Side-chain swaps in a minibinder against a Veillonella YhcH/YjgK/YiaL family protein

The target was a YhcH/YjgK/YiaL family protein, or possibly one domain of it, from an unclassified Veillonella. Its site spanned several strands, the neighboring loops and a helical patch.

Target sequence: MIYQNIAIDYTQFRYPKAVERALEFLKAHDFTTFAGGRYPIEGDLMYANVDIVNTRVYEETKIEGHKDYMDVQFLVAGEEQMEILIRQTFPDVVEAYDDKDCYFYDPTESGTVKIDVRPGDYCIFYPGELHRTLIAPNEVQEIRKVVVKIHKSLLAE

Starting 64-residue minibinder: MTRKERLLARLEEVNRLAFEAAKAAGSSLERVEESPYSPKADALQAIALELMDQINEIEKEEAQ

Computed backbone of the complex, before any changes:
């Protein structure tokens, strides 16, 4: 997992080329004007989800993970807290969406790392890294975020 | 109308059509991963992205 900000020169971090392409996409657009939805970058191998969604009280949030895609989660507007579960033994899967590469885990578990995310910040979650998102750090509010999904096959180079 | 104004009008129409296509597929727009995909909406959003790229290019030229 990586936590960083889009204004910092990321070429110094030596990210995989696919990650640099995702960050270039995030820098190239003003997402405050995008309609919510799914936008292709490279077919099904790389795409952006623009979410216009309310944060939730902690007890209403979900723990999720992905088998085949990396997440680059970028906050455009509002405030969000994330919780990362670093576990050798995973919690039980309670919902599975194979066609979306999205798996939800027992929400009564808690993470070991909490991150307060602000506009311009991005979080990178590798395949298999469990995360709880959309946590309201204060009051519930509407946020705008972009999640770039990168298929693991693009990470081999 | 200027070229930028025409592109903005086309973008508005494409976004409206994409919203209607997603709604017809039973999509909730609260969170994309929690809704069914619509191939029609996806295609329209690809067009929207291309239009936004053209608008961005015009805005870069205006700032120079």
């Amino acid at each position: 997992m990586i936590y960083q900000n889009i204004a910092i020169d990321y070429t110094q971090f030596r990210y995989p080329k696919a990650v640099e392409r995702a960050l270039e996409f995030l820098k190239a657009h003003d997402f405050t004007t995008f309609a919510g939805g799914r936008y292709p970058i490279e077919g099904d191998l790389m795409y952006a989800n623009v979410d216009i969604v309310n944060t939730r009280v902690y007890e209403e949030t979900k723990i999720e993970g992905h088998k085949d895609y990396m997440d680059v989660q970028f906050l455009v507007a509002g405030e969000e807290q994330m919780e990362i579960l670093i576990r050798q033994t995973f919690p039980d899967v309670v919902e599975a969406y194979d066609d979306k590469d999205c798996y939800f885990y027992d929400p009564t578990e808690s993470g070991t790392v909490k991150i307060d995310v602000r506009p311009g910040d991005y979080c990178i979650f590798y395949p298999g890294e469990l995360h709880r998102t959309l946590i309201a750090p204060n009051e519930v509010q509407e946020i705008r975020k972009v999640v770039v999904k990168i298929h693991k096959s693009l990470l081999a180079e | 109308m200027t070229r930028k104004e025409r592109l903005l009008a086309r973008l508005e129409e494409v976004n409206r059509l994409a919203f209607e296509a997603a709604k017809a597929a039973g999509s909730s727009l609260e969170r994309v991963e929690e809704s069914p995909y619509s191939p029609k909406a996806d295609a329209l959003q690809a067009i929207a992205l291309e239009l936004m790229d053209q608008i961005n290019e015009i805005e870069k030229e205006e700032a120079q």

The starting binder met the site with a loop (E30 to Y37) and its second helix. Each round made one swap in the parent, meaning the best design up to that point. All structures and binding effects described here were computed, and none was measured.

1. E34F replaced a binder loop glutamate that formed salt bridges with target R56 and K62. The calculation disfavored it. The ring settled against target Y97, K100, C102 and F104, while binder S35 and Y37 lost their hold on the target. The new packing apparently did not repay the lost charge pairing and the disturbed loop.

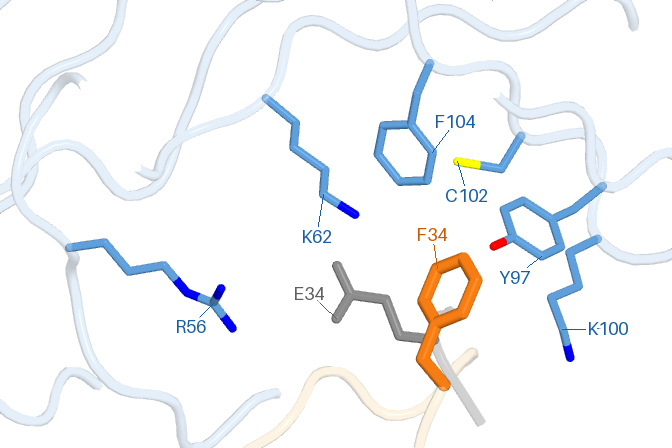
E34F with target R56, K62, Y97, K100, C102 and F104, showing the old side chain in gray, the new one in orange and target residues in blue. The close-ups each come from a single predicted structure, whose polar contacts are dashed; some don't hold up in repeat predictions, and the text doesn't count them.

2. R31W put tryptophan in place of the loop arginine that paired with target E64. This was strongly disfavored, and the binder could not be placed reliably. A bulky neutral ring cannot make that salt bridge, which may have helped anchor the loop.

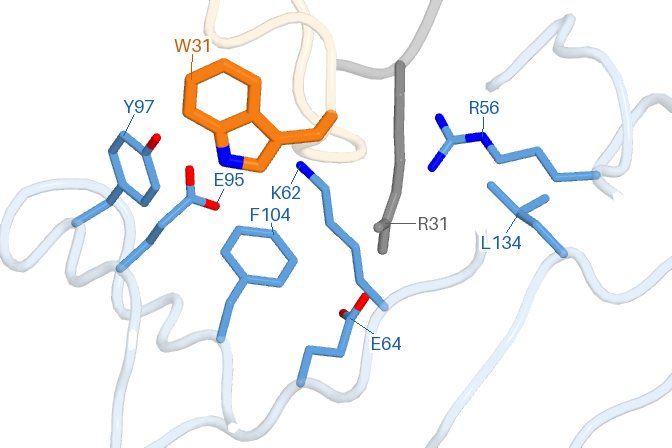
R31W overlaid on the parent's pose, near target R56, E64 and L134.

3. Binder V32 rested against target G37 and N49 and made a backbone hydrogen bond to target D51. V32T was heavily disfavored by the calculation, with no dependable binding geometry. Threonine is nearly valine's shape, so the likely cost was putting a hydroxyl where a methyl had packed.

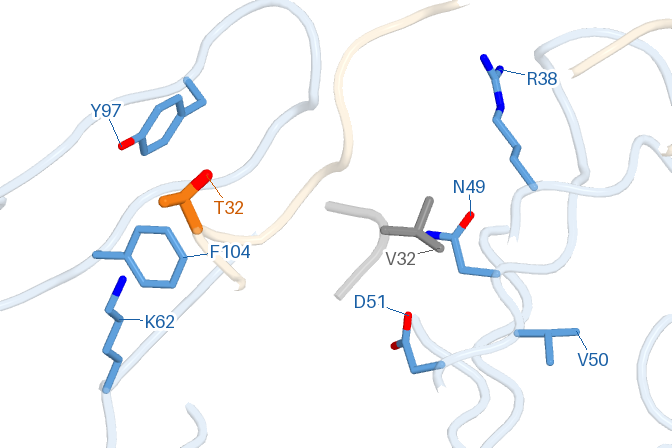
V32T overlaid on the parent's pose, near target N49, V50 and D51.

4. L49K changed a second-helix leucine that nestled among target F25, H29, F34 and Y39. The calculation strongly disfavored the swap and left the complex uncertain. Burying a charge in this largely aromatic patch was probably too costly.

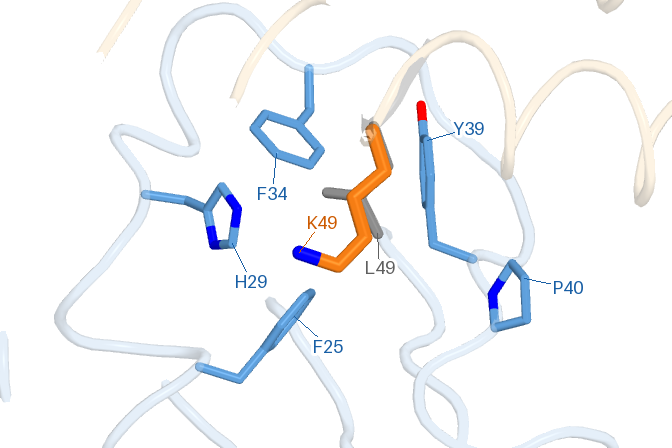
L49K overlaid on the parent's pose, with target F25, H29, F34 and Y39.

5. V32R exchanged the valine lying against target G37 and N49 for arginine. It was disfavored by a wide margin, and no clear binding mode emerged. A long, charged side chain presumably could not fit where the loop ran close to the target's strands.

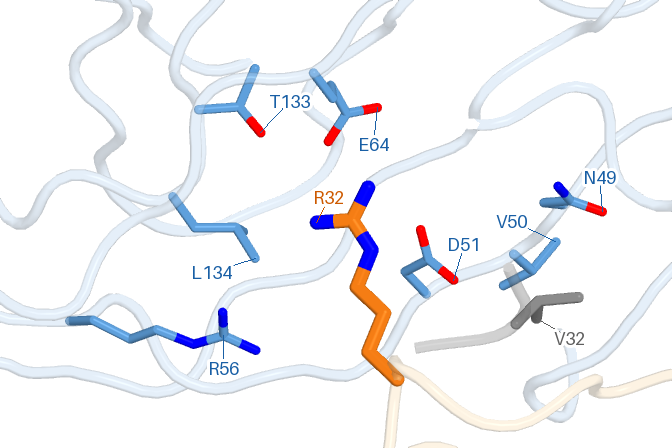
V32R superimposed on the parent's pose, near target N49, D51 and E64.

6. Q45V replaced a second-helix glutamine that hydrogen-bonded to the backbone of target G36 and R38 and lay against G37 and Y39. The variant was strongly disfavored, with its placement unresolved. Valine's side chain is shorter and cannot hydrogen-bond, so it likely left those backbone groups without a partner.

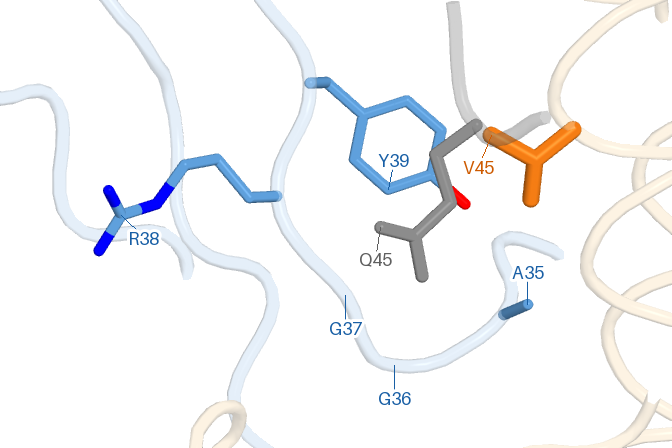
Q45V beside target G36, G37, R38 and Y39.

7. V32H set a histidine at the loop position that touched target G37, N49 and D51. The calculation disfavored it sharply and gave no trustworthy complex. As with threonine and arginine, the result suggested a snug spot suited to a small nonpolar group.

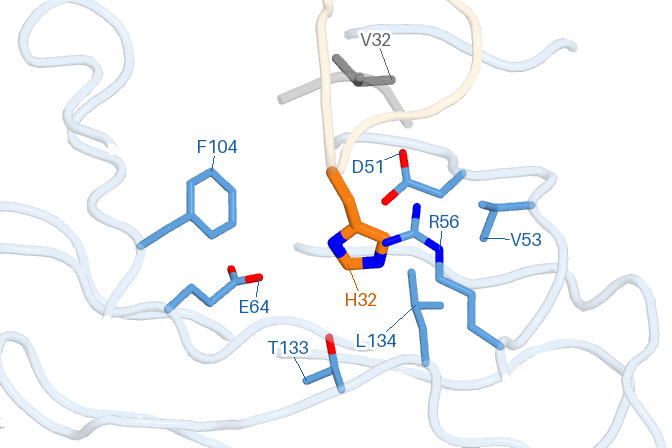
V32H superimposed on the parent's pose, near target D51, V53 and R56.

8. L49F offered an aromatic ring to target F25, H29, F34 and Y39, the leucine's partners. It was strongly disfavored, and the binder found no reliable seat. Hydrophobicity alone seemed insufficient, perhaps because the larger, rigid ring crowded the patch.

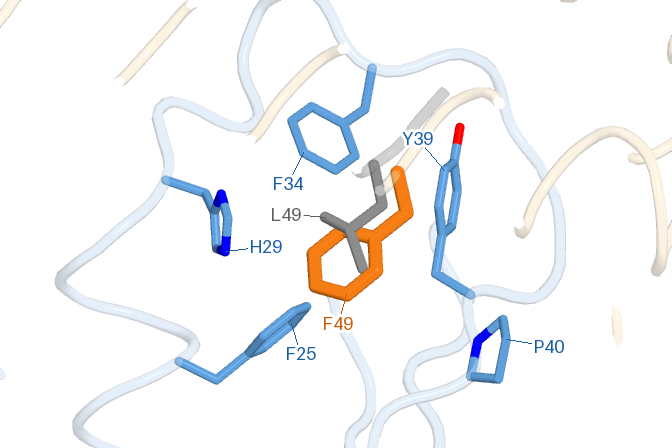
L49F among target F25, H29, F34 and Y39.

9. S35G removed the side chain of a loop serine that had a backbone hydrogen bond with target K100. The calculation favored this swap, and the variant became the parent. Glycine kept the same bond, so its contacts did not explain the gain. Its wider range of backbone angles may have eased strain in the loop.

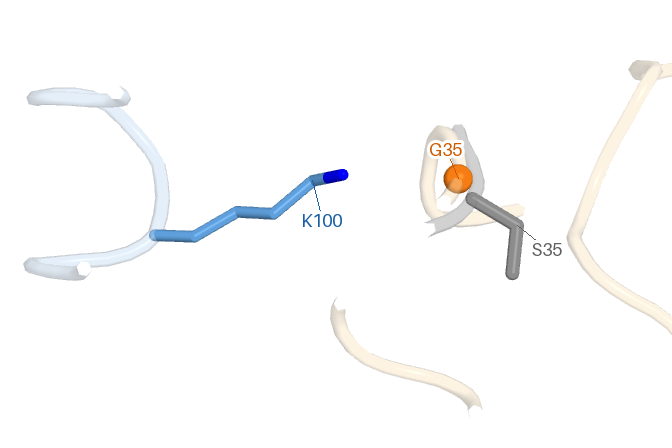
S35G next to target K100.

10. L49I moved the branch point of the leucine, which in this parent touched target F25, H29 and F34. The swap was disfavored. Isoleucine reached target F25 and Y39 but left H29 and F34, and binder E33 lost its backbone hydrogen bond to target K100. Even at equal size, shape appeared to matter.

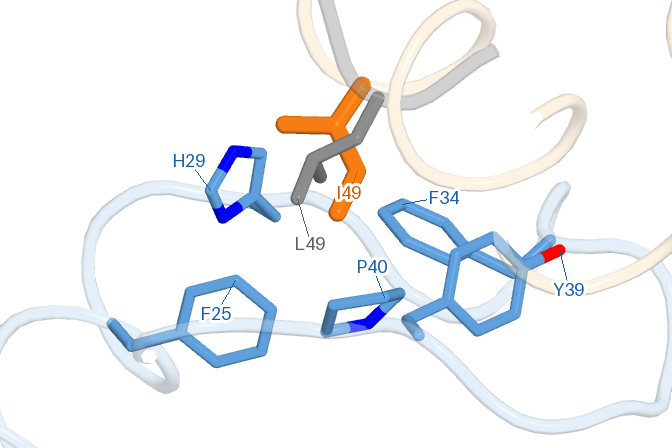
L49I with target F25, H29, F34 and Y39.

11. E33L replaced a loop glutamate with mixed surroundings: a salt bridge to target K149, a backbone hydrogen bond to K100 and the like charge of E64 nearby. The calculation disfavored it. Leucine only grazed target N49, E64, H66, K100 and K149, suggesting that the lost polar bonds outweighed any relief from repulsion.

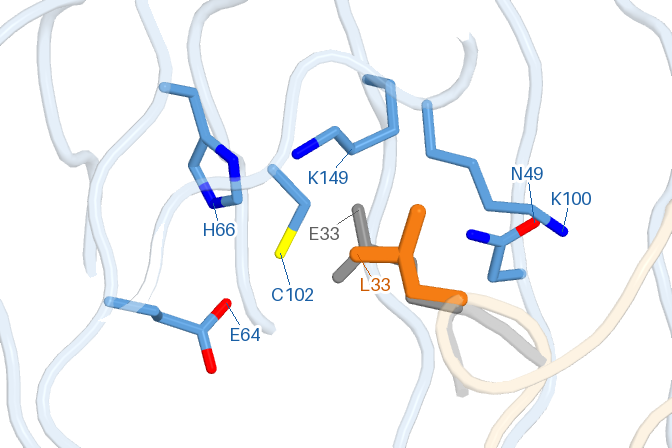
E33L with target N49, E64, H66, K100 and K149.

12. Binder D42, on the second helix, leaned on target R38 and formed a salt bridge with it. D42F was disfavored. The ring spread across target R38, Y39, P40 and Y47, but binder Y37 lost its hydrogen bond to target Y47. Broader packing again seemed a poor trade for specific polar pairing.

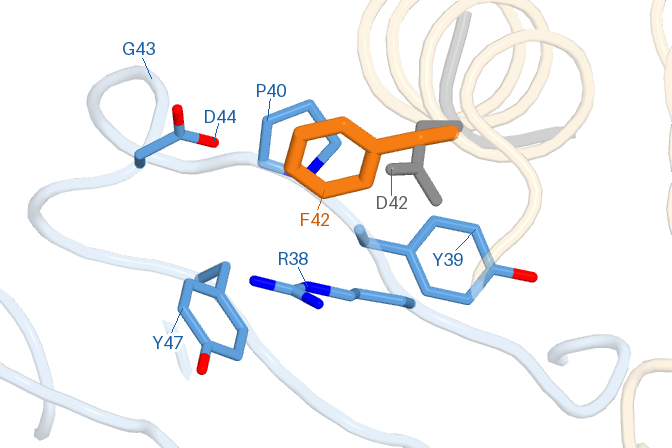
D42F beside target R38, Y39, P40 and Y47.

13. M52H swapped a second-helix methionine that rested on target F34. It was favored by the calculation and carried forward. Histidine kept that contact and added target T33, plausibly because a flat, partly polar ring suited a surface both aromatic and polar.

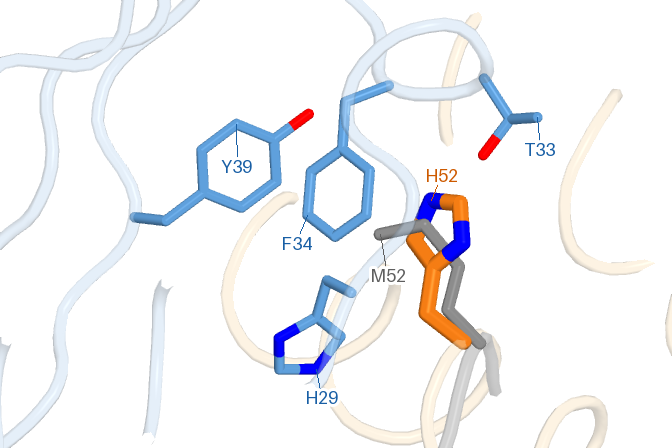
M52H near target H29, T33 and F34.

14. Y37R replaced a loop tyrosine that lay against target R38 and K100 and hydrogen-bonded to Y47. The calculation favored the parent over this variant. Arginine kept the packing and gained a salt bridge to target D44, but gave up the hydrogen bond and brought positive charge close to target R38. Those costs probably exceeded the gain.

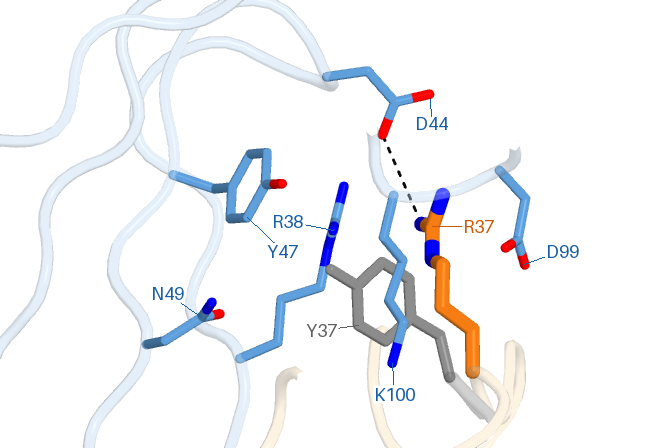
Y37R with target R38, D44, Y47 and K100.

15. H52V shortened the histidine that covered target T33 and F34. This swap was disfavored. Valine touched only F34, and binder N56 lost its hydrogen bond to the backbone of target A28. Shorter reach and valine's poorer fit to helices may both have contributed.

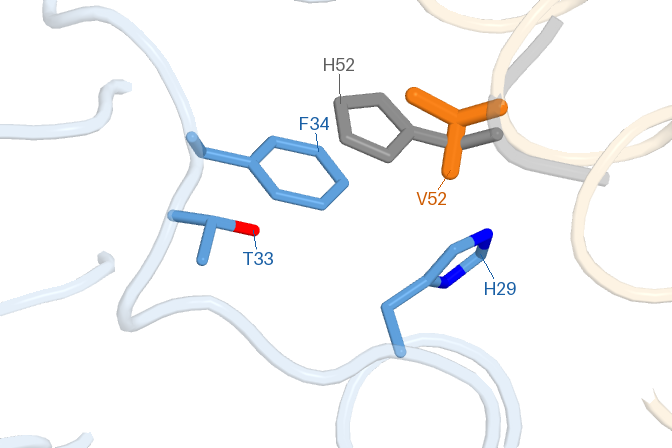
H52V near target H29, T33 and F34.

16. A22R lengthened a first-helix alanine that had no consistent contact with the target. The calculation favored it, making it the parent. Arginine hydrogen-bonded to the backbone of target G36 and lay along G37, although binder A46 slipped off target P40. Its length likely let the first helix reach a backbone that the glycines left accessible.

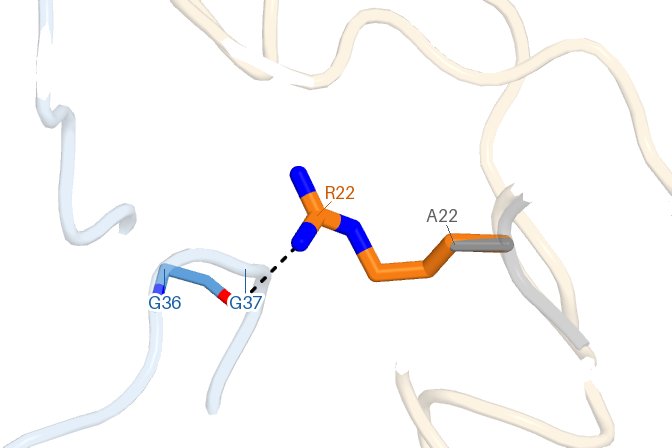
A22R beside target G36 and G37.

17. V32P put proline at the valine that touched target G37 and N49 and bonded through its backbone to D51. It was disfavored. Those contacts gave way to a backbone hydrogen bond with target K100, while binder R22 lost target G36 and G37, and binder E30 lost target V53. Proline's constrained ring and missing amide hydrogen probably rearranged the loop.

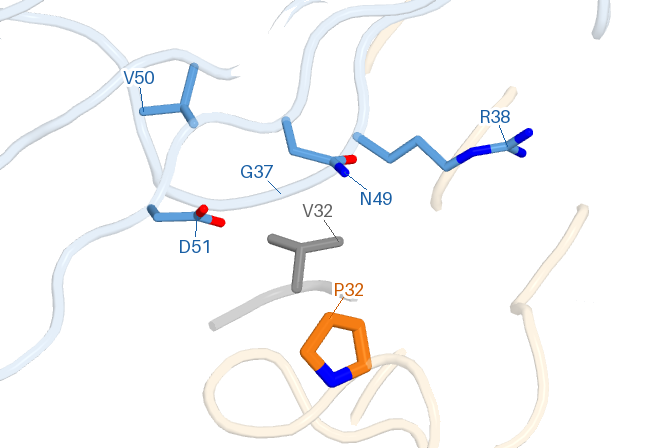
V32P with target G37, N49 and D51.

18. L49R introduced arginine where leucine sat against target F25, H29 and F34. The calculation strongly disfavored it and produced no credible placement. As with lysine, a long charged chain seemed ill matched to this patch.

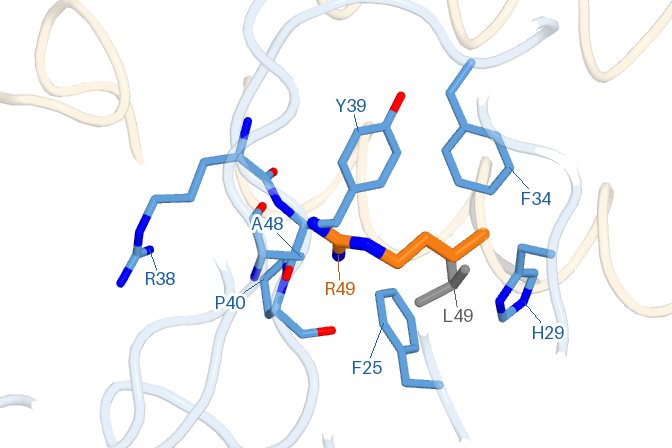
L49R overlaid on the parent's pose, with target F25, H29, F34 and Y39.

The best design overall came from round 16 and carried S35G, M52H and A22R. The calculation favored it strongly over the start.

Final sequence: MTRKERLLARLEEVNRLAFEARKAAGSSLERVEEGPYSPKADALQAIALELHDQINEIEKEEAQ

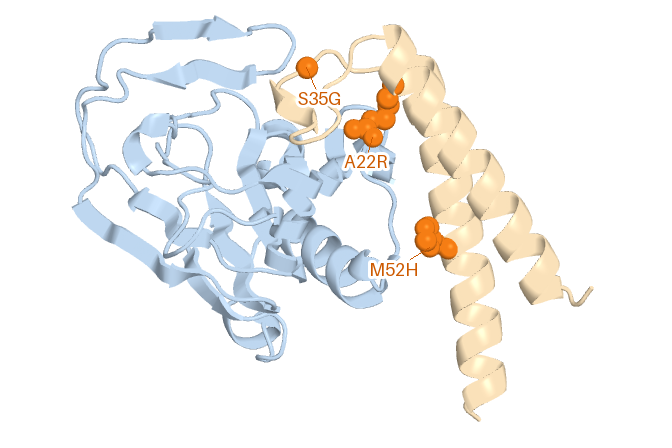
The whole final complex, with the target in pale blue, the binder in pale orange and the changes A22R, S35G and M52H as orange spheres.

Against this target, the predictions favored closely fitted aliphatic side chains at binder positions 32 and 49: valine against target G37 and N49, and leucine against target F25, H29 and F34. Every replacement tried at either position fared worse, even those of similar size. Binder Q45, bonding to the backbone of target G36 and R38, and binder R31, pairing with target E64, also looked central, though each was tested with only one swap.

Around that core, the predictions favored acidic binder residues at 33, 34 and 42, facing target K149, R56 and R38 respectively, and a tyrosine at 37 to hydrogen-bond with target Y47. They also preferred glycine at binder position 35, histidine at 52 over target T33 and F34, and arginine at 22 reaching the backbone of target G36. They disfavored trading salt bridges for hydrophobic bulk, adding positive charge at binder position 37 beside target R38, putting proline at binder position 32, and pushing charge or a large ring from binder position 49 into the aromatic patch.